Reading a nanobody's interface with a tail assembly chaperone, one mutant at a time

We began with Arg46, a positively charged residue on a helix of the target, the tail assembly chaperone. Close by lay a mostly greasy surface formed by Leu54, Phe57, Ala58, Val66 and Ile100, with the acidic Glu101 at its edge. A binder here had to satisfy a charge and cover an oily patch at once. Proteins of this family help phage tails assemble.

Every structure and every binding effect described here was computed from predicted models; none was measured at the bench.

Target, tail assembly chaperone: MANTNRRGANTTPEDDAASTTDEPDLDKATVELKWAGLTFTIPKRRGRWPVSALRDFARGRNYEAVVTLIGGEKPWQKLAEKCPTGDAFDEFLDYVRGVIEKECVL

The binder was a nanobody, and its residues were numbered by simple count along the chain.

Starting nanobody: QVQLVEYGGGSVQAGGYLRLSCVASGSVALVDEMGWYRQAPGKERELVASITDGGITNYADSVKGRFTISRDNAKNTVYLQMNSLKPEDTAVYYCAAIVLFDADKIYWGQGTQVTVSS

A model of the two together, with the target as the first chain:
């Protein structure tokens, strides 16, 4: 797996202690979606998204895919209370796409 | 938005080989399927090979057994290994990508010329 570069330039005994690191686990990293006072989390790496969401994306079912990605029916019900129209939900989808573009990885 | 840059085109003799690569940049997490198309003079652009994010491939009948598509998601790169090249393979080869949220939109590279001499 990926190795962290050591800071071998330090010459004191605490160099060994300071060289102890844990790399962030990209497989467990998440991204926050903040919309209309609500917060949702999704995996940062696309490979950790639910397979049903990926299948729905491949079928062009963006609504269903995004609902699954944010956690399913319960998070969706909270969102629907804040965004009761199709236009409002389309704005949410555009927001999600933008966050994915900027912050998620393959 | 996704940008695609092709590398590896050129001229070879019939029976030879070439390897094309295409590097994607920009919104790479949204890239779903990548592939190669080609267009010979006076002909329509045609699919050569495609590969999904999960590694499922598709090939035109005319290249099966000779061409191999592969993908390195860590490098956002798709490759086309072209073996046993024929003069009929002469064309401009274009990298293409389809993205999530808009499967009707195909992103294209600028193309790279492949010329196979008899």
């Amino acid at each position: 797996m990926a190795n962290t570069n050591r800071r071998g330039a330090n010459t004191t005994p605490e160099d060994d202690a300071a060289s102890t690191t844990d790399e962030p686990d990209l497989d467990k990293a998440t991204v926050e979606l903040k919309w209309a006072g609500l917060t949702f989390t999704i995996p940062k790496r696309r490979g950790r998204w639910p397979v049903s969401a990926l299948r729905d994306f491949a079928r062009g079912r963006n609504y269903e895919a995004v609902v699954t990605l944010i956690g399913g029916e319960k998070p969706w019900q909270k969102l629907a209370e804040k965004c009761p129209t199709g236009d409002a939900f389309d704005e949410f989808l555009d927001y999600v796409r933008g966050v994915i573009e900027k912050e998620c990885v393959l | 938005q996704v940008q695609l840059v092709e590398y590896g085109g050129g001229s070879v003799q019939a029976g030879g080989y070439l390897r094309l690569s295409c590097v994607a940049s920009g919104s790479v997490a949204l890239v779903d399927e990548m592939g190669w198309y080609r267009q010979a003079p006076g002909k329509e652009r045609e699919l050569v090979a495609s590969i999904t994010d999960g590694g499922i491939t598709n090939y035109a009948d005319s290249v099966k057994g000779r061409f191999t598509i592969s993908r390195d998601n860590a490098k956002n790169t798709v490759y086309l290994q072209m073996n046993s090249l024929k003069p009929e393979d002469t064309a401009v080869y274009y990298c293409a990508a389809i993205v999530l949220f808009d499967a009707d939109k195909i992103y294209w590279g600028q193309g790279t010329q492949v010329t196979v001499s008899s």

In the starting model, the binder's Asp32 and Asp53 both formed salt bridges with the target's Arg46, and the backbone of Val31 hydrogen-bonded to that same arginine. Phe101, in the third loop, lay against Phe57, Asn62, Val66, Arg97 and Ile100, while its backbone hydrogen-bonded to Asn62. Leu100 covered Arg46 and Phe57. Ser27, Ala29 and Leu30 lined the side near Ile100, Glu101, Cys104 and Val105, and the framework residue Asn73 touched Leu106. This was our first parent sequence.

The first mutant carried valine in place of Ile56, a second-loop residue with no steady contact to the target. The replacement was predicted to be strongly harmful, so the parent sequence stood. The model gave no reliable placement for Val56, and since Ile56 had touched nothing, the contacts did not explain the drop.

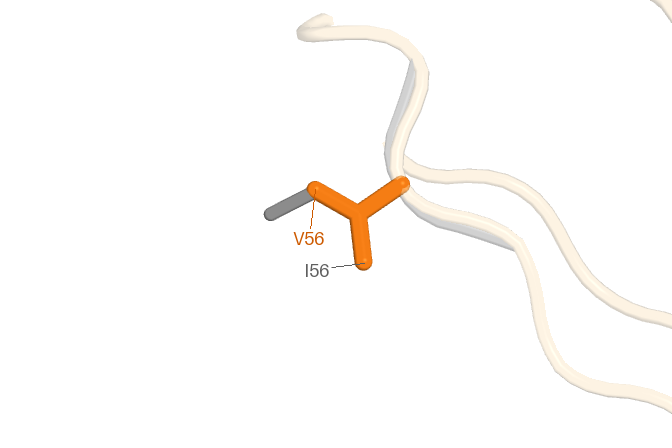
Valine in place of Ile56, old side chain gray and new one orange, laid onto the earlier design's pose, with no target residue (blue) close enough to be drawn. Dashes in these pictures mark polar contacts in a single prediction; a bond that most other predictions lack is treated as absent in the text.

Next came arginine in place of Ser27, a first-loop residue resting against the target's Glu101. This too was predicted to be harmful, by a wide margin, and the parent sequence was kept. No dependable position emerged for Arg27. Opposite charges should attract, so the nearby glutamate offered no explanation for the result.

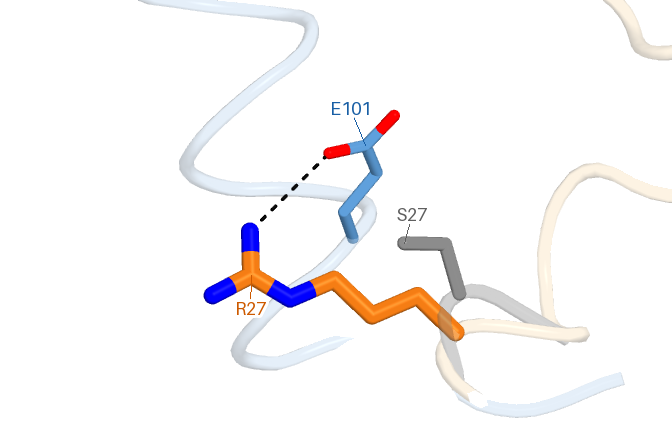
Arginine in place of Ser27, with the target's Glu101.

We then looked at aspartate in place of Thr52, in the second loop, where the threonine made no steady contact. In this background the replacement was predicted to be very harmful, and we did not carry it forward. The modelled interface was too uncertain to read contacts for Asp52, and the old ones gave no clue.

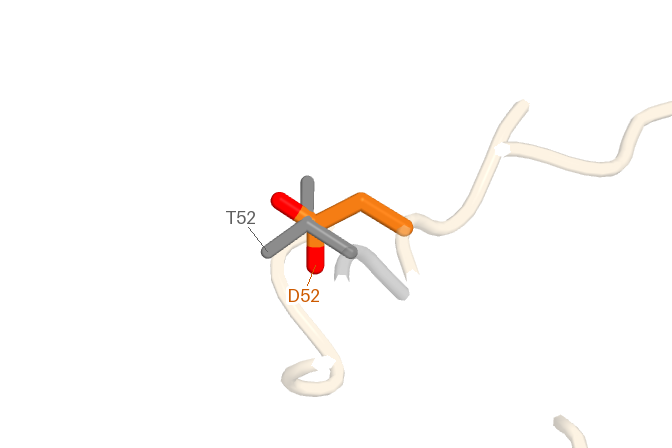
Aspartate in place of Thr52, with no target residue close enough to be drawn.

The following mutant paired two replacements: alanine in place of Asp32, which held a salt bridge to Arg46, and leucine in place of Val99, which had no steady contact. Together they were predicted to be helpful, and both entered the parent sequence. Ala32 now only grazed Arg46, Leu99 still touched nothing steadily, and Ala29 moved its packing from Cys104 to Glu101. Perhaps one salt bridge, from Asp53, was enough for Arg46, but the pair was tested together and neither half could claim the gain.

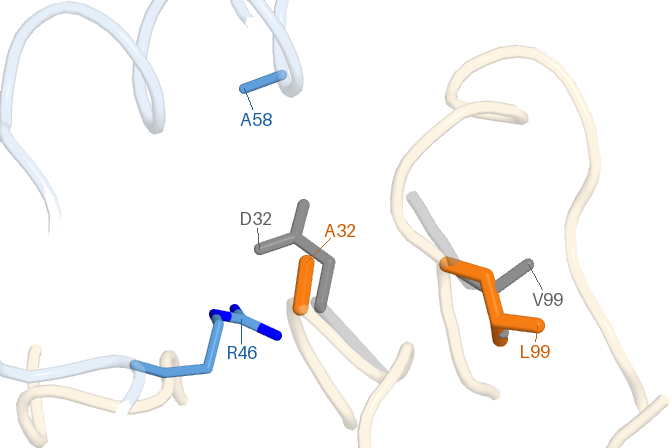
Alanine in place of Asp32 and leucine in place of Val99, with the target's Arg46 and Ala58.

With that new parent sequence, we turned to tyrosine in place of Phe101, the residue spread across Phe57, Asn62, Val66, Arg97 and Ile100. A single added hydroxyl was predicted to be severely harmful, and Phe101 stayed. Tyr101 had no trustworthy placement. The likely reason was that a polar group sat poorly in such a greasy setting.

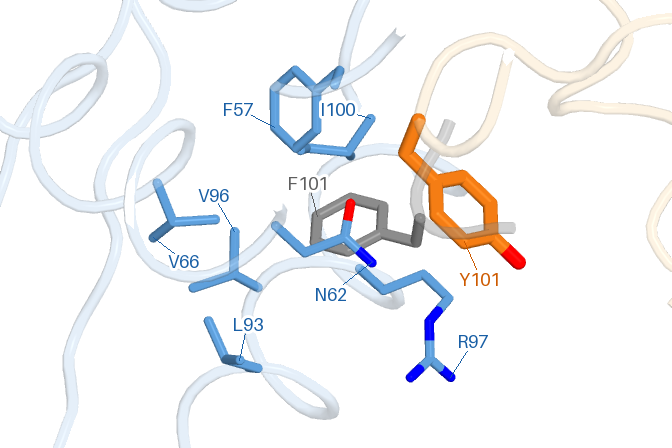
Tyrosine in place of Phe101, with the target's Phe57, Asn62, Val66, Leu93, Val96, Arg97 and Ile100.

Another mutant put aspartate in place of Ala32, restoring the original residue while Leu99 remained. Ala32 had merely brushed Arg46. The reversal was predicted to be harmful, and heavily so; Ala32 was retained. Asp32 could not be placed with confidence. With Leu99 present, then, alanine was the better predicted choice, although a second acid near Arg46 looks sensible on charge alone and the contacts did not say why it failed.

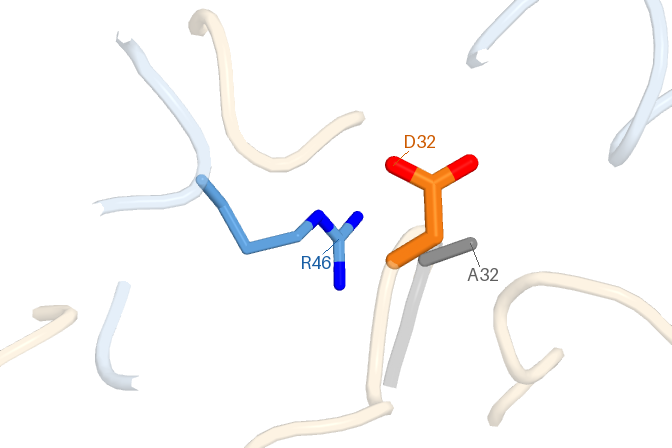
Aspartate in place of Ala32, laid onto the earlier design's pose, with the target's Arg46.

Tryptophan in place of Ala29 came next. Ala29 hydrogen-bonded to Arg46 through its backbone and packed against Glu101. Far from helpful, the replacement was predicted to be harmful on a large scale, and the parent sequence did not change. No clear arrangement was found for Trp29; its bulk was probably too much for a spot that alanine had filled.

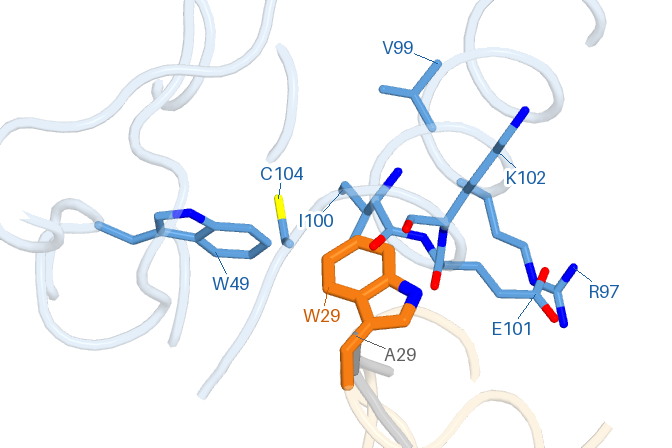
Tryptophan in place of Ala29, laid onto the earlier design's pose, with the target's Trp49, Arg97, Val99, Ile100, Glu101, Lys102 and Cys104.

Aspartate in place of Thr52 then returned, now alongside Ala32 and Leu99. Thr52 still had no steady contact. This time the same replacement was predicted to be helpful, and Asp52 joined the parent sequence. It made no steady contact either, so the interface did not reveal the reason. The lesson was about context: a replacement's predicted effect can depend on what surrounds it.

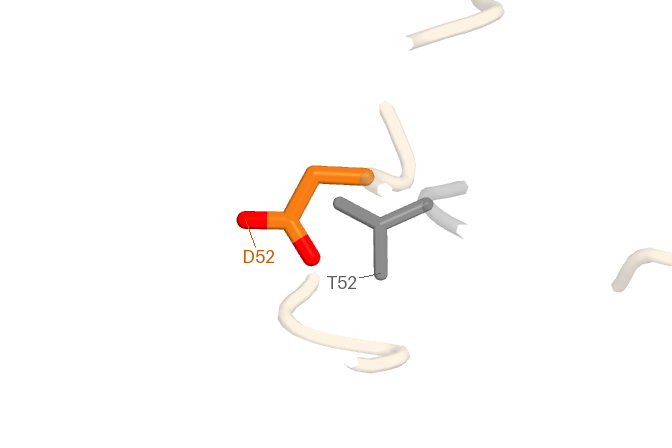
Aspartate in place of Thr52, with no target residue close enough to be drawn.

We moved to valine in place of Leu30, which packed against Arg97, Ile100 and Glu101. Removing that one carbon was predicted to be greatly harmful, and Leu30 was kept. Val30 reached only Glu101. Ser27 also lost a hydrogen bond to Glu101, while the binder's Arg71 no longer crowded the like-charged Arg46. The shorter side chain probably covered too little of the surface.

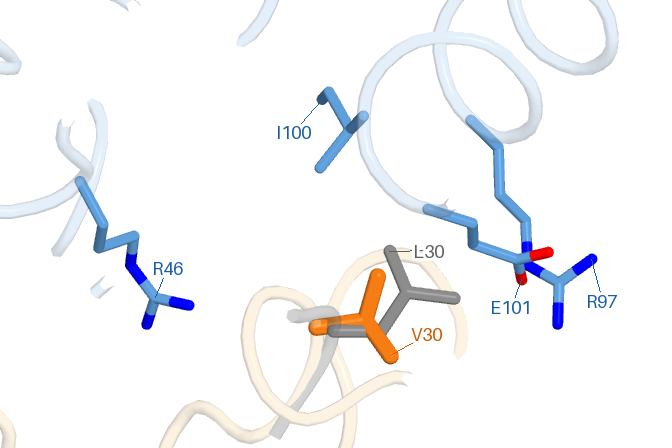
Valine in place of Leu30, with the target's Arg46, Arg97, Ile100 and Glu101.

A double mutant followed: isoleucine in place of Asp53, the salt-bridge partner of Arg46, and threonine in place of Ile98, which had no steady contact. The pair was predicted to be harmless, roughly level with the parent sequence, and was not carried forward. Ile53 packed on Arg46 and Leu54, and Thr98 touched nothing steadily. Greasy contact may have made up for the lost charge pairing, though the two effects could not be separated.

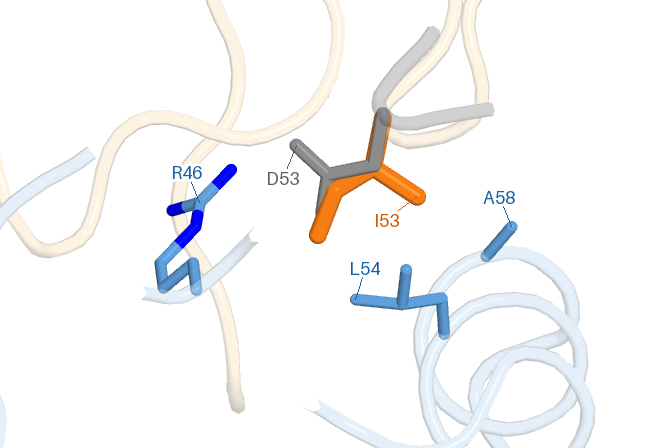
Isoleucine in place of Asp53, with the old binder laid onto the new pose and the target's Arg46, Leu54 and Ala58.

Back at the third loop, we examined arginine in place of Phe101, with its broad contacts and backbone hydrogen bond to Asn62 as before. It was predicted to be harmful to a large degree, leaving the parent sequence unchanged. The model could not settle Arg101. A positive charge among greasy residues and near Arg97 was a plausible cause.

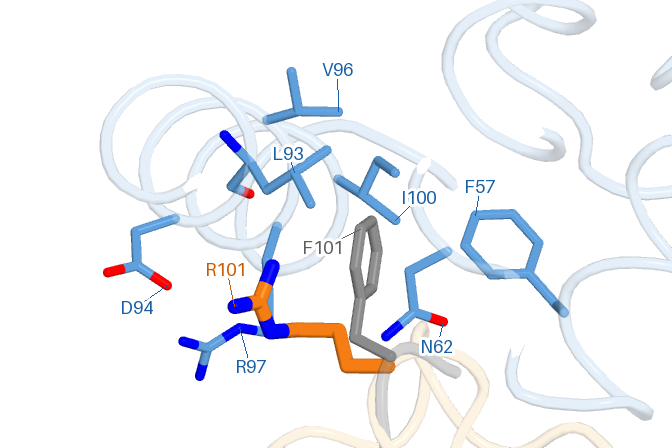
Arginine in place of Phe101, laid onto the earlier design's pose, with the target's Phe57, Asn62, Leu93, Asp94, Val96, Arg97 and Ile100.

Two first-loop replacements were then combined: glycine in place of Ala29 and threonine in place of Val31. Both old residues hydrogen-bonded to Arg46 through their backbones, and Ala29 also packed on Glu101. The combination was predicted to be profoundly harmful, so neither was adopted. Neither new residue had a reliable position. Glycine's added flexibility may have loosened the loop, but the fault could not be assigned to either change.

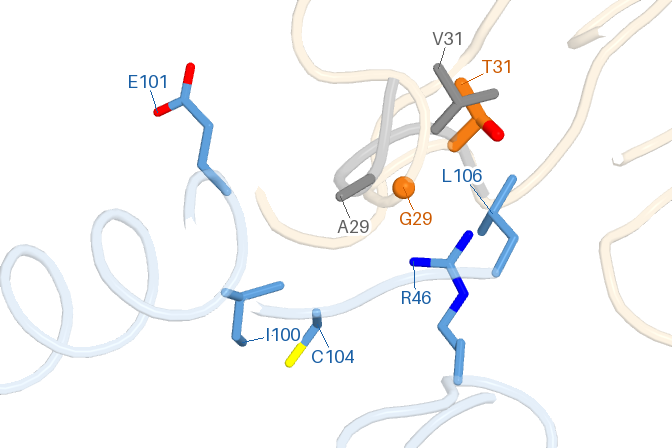
Glycine in place of Ala29 and threonine in place of Val31, laid onto the earlier design's pose, with the target's Arg46, Ile100, Glu101, Cys104 and Leu106.

Arginine in place of Leu30 tested charge where leucine had packed on Arg97, Ile100 and Glu101. Again the prediction was a very harmful effect, and Leu30 remained. Arg30 found no convincing placement. Glu101 might have welcomed it, but Arg97 carries the same charge and Ile100 offers only grease, which probably counted against it.

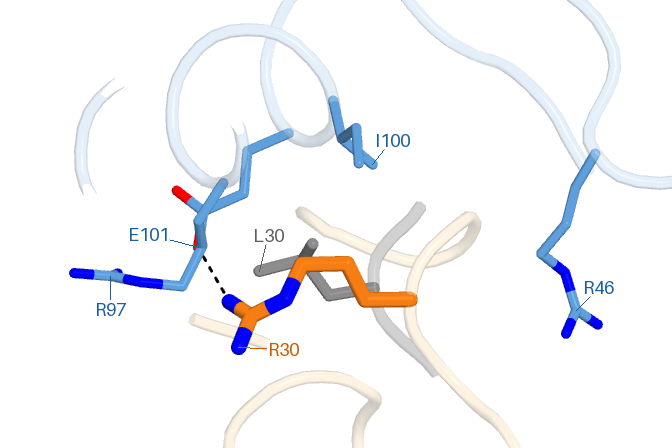
Arginine in place of Leu30, with the target's Arg46, Arg97, Ile100 and Glu101.

One more mutant placed histidine in place of Phe101, again removing the phenyl ring that met Phe57, Asn62, Val66, Arg97 and Ile100. It was predicted to be harmful by a great deal, and Phe101 held its place. No firm position appeared for His101. Its ring is aromatic but polar, so aromaticity alone was apparently not enough.

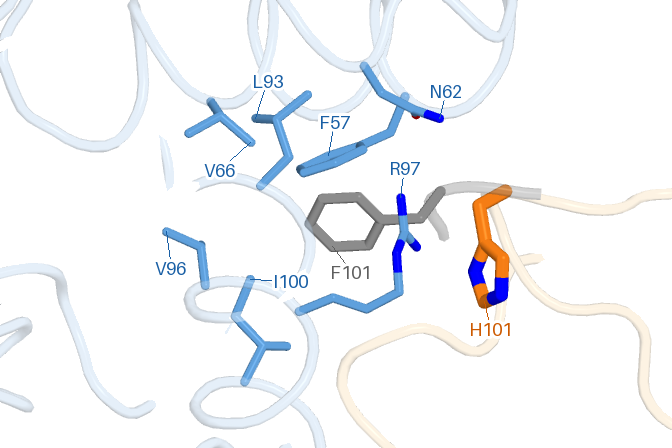
Histidine in place of Phe101, with the target's Phe57, Asn62, Val66, Leu93, Val96, Arg97 and Ile100.

We next considered isoleucine in place of Leu100, which packed on Arg46, Trp49 and Phe57. This subtle change of shape was predicted to be helpful, and Ile100 became part of the parent sequence. It kept all three contacts, while the binder's Arg71 no longer sat close to Arg46. Relief of that like-charge repulsion may have contributed.

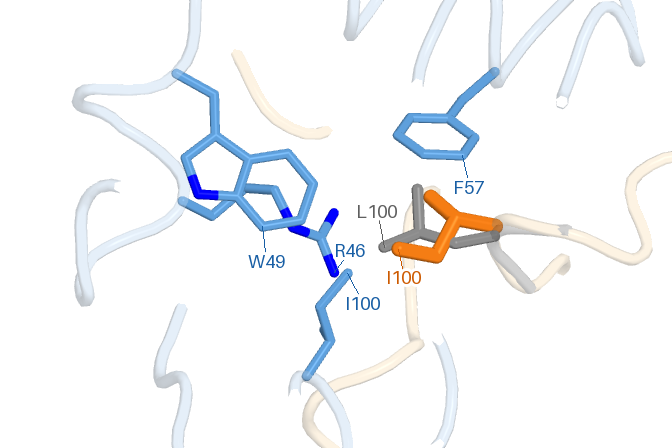
Isoleucine in place of Leu100, with the target's Arg46, Trp49, Phe57 and Ile100.

Methionine in place of Asp53 gave up the salt bridge to Arg46. Alone, it was predicted to be harmful, with a large loss, and Asp53 stayed. Met53 packed on Arg46 and Leu54, and Val28 gained contact with Leu106, but Ala29 left Glu101 and the binder's Ile100 left Arg46. Those lost neighboring contacts may have outweighed the new ones.

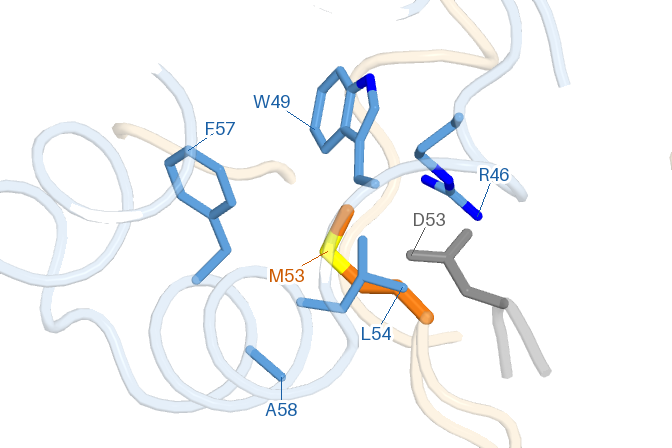
Methionine in place of Asp53, with the target's Arg46, Trp49, Leu54, Phe57 and Ala58.

Leucine in place of Ala103 enlarged a third-loop residue that had only skimmed Phe57, Ala58 and Gly60. It was predicted to be harmful, plainly though not drastically, and Ala103 was kept. Leu103 packed on Ala58 and Arg59. Meanwhile Ala29 shifted from Glu101 to Val105, and Phe101 lost its backbone hydrogen bond to Asn62, perhaps because the larger side chain disturbed the loop.

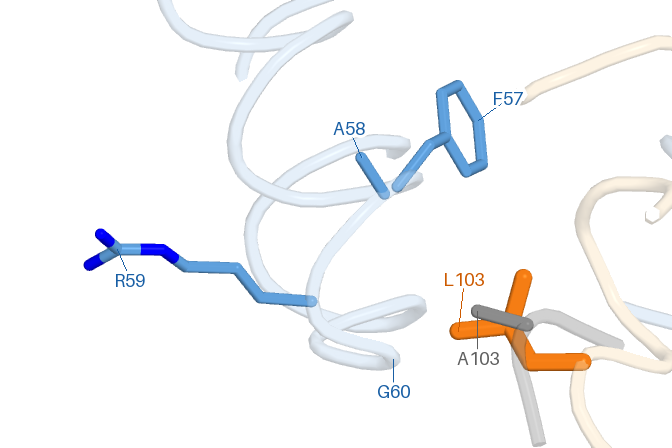
Leucine in place of Ala103, with the target's Phe57, Ala58, Arg59 and Gly60.

Methionine in place of Asp53 appeared once more, joined by isoleucine in place of Val31, whose backbone hydrogen-bonded to Arg46. Together they were predicted to be harmful, clearly but less so than methionine alone, and the parent sequence stood. Ile31 kept the backbone hydrogen bond. Met53 packed on Arg46, Leu54 and Leu106, and Ala32 gained Ala58, yet Ala29 again lost Glu101 and the binder's Ile100 again lost Arg46. Those repeated losses were a plausible reason.

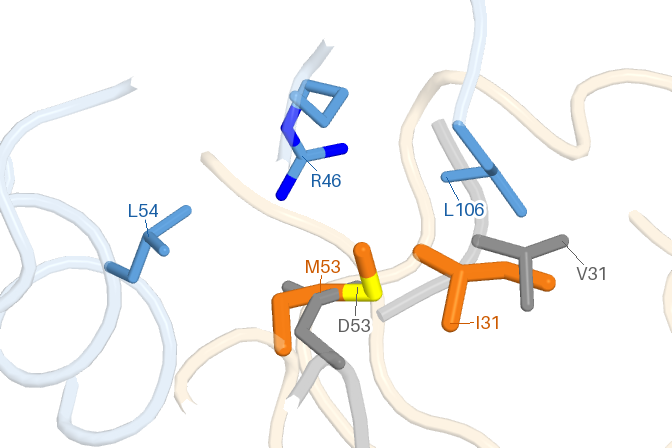
Methionine in place of Asp53 and isoleucine in place of Val31, with the target's Arg46, Leu54 and Leu106.

Finally, valine in place of Ile56 was revisited in the improved background, where Ile56 still had no steady contact. It was predicted to be harmless, about equal to the parent sequence, and Ile56 was retained. Val56 made no steady contact either. The contacts did not explain why the same replacement had looked so damaging at the outset.

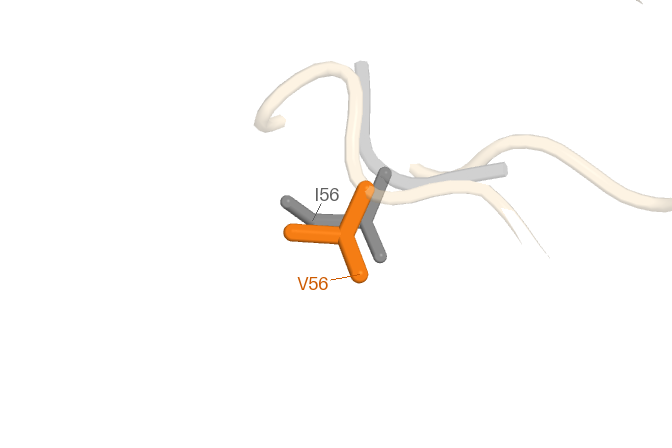
Valine in place of Ile56, with no target residue close enough to be drawn.

The best design therefore carried Ala32, Asp52, Leu99 and Ile100, and was predicted to be far better than the start, with moderate confidence in its modelled interface.

Final nanobody: QVQLVEYGGGSVQAGGYLRLSCVASGSVALVAEMGWYRQAPGKERELVASIDDGGITNYADSVKGRFTISRDNAKNTVYLQMNSLKPEDTAVYYCAAILIFDADKIYWGQGTQVTVSS

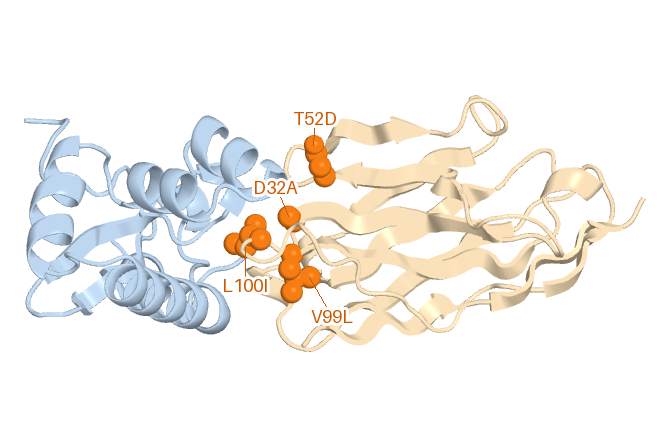
The whole final complex, with the target pale blue, the binder pale orange, and the side chains that differ from the start shown as orange spheres.

What did this target want from a binder? The predictions favored phenylalanine at 101, greasy, aromatic and free of polar groups, against Phe57, Val66 and Ile100; tyrosine, histidine and arginine all fell far short. They favored leucine at 30, long enough to reach Arg97 and Ile100, and isoleucine at 100, over Arg46, Trp49 and Phe57. Small residues suited 29 and 103, where larger ones were predicted to be harmful, but glycine at 29 was tried only alongside a change at 31. Serine at 27 was favored over arginine.

For Arg46, the predictions favored aspartate at 53, supported by backbone hydrogen bonds from 29 and 31. Methionine at 53 was unfavorable, while isoleucine there looked tolerable, though only when paired with a change at 98. Alanine at 32 was preferred once Leu99 was present. Asp52 and Val56 each changed their predicted effect with background, so positions without contacts deserve a second look after the interface changes. Above all, the predictions advised against placing polar or charged groups at 101, shortening or charging 30, and adding bulk at 29 or 103.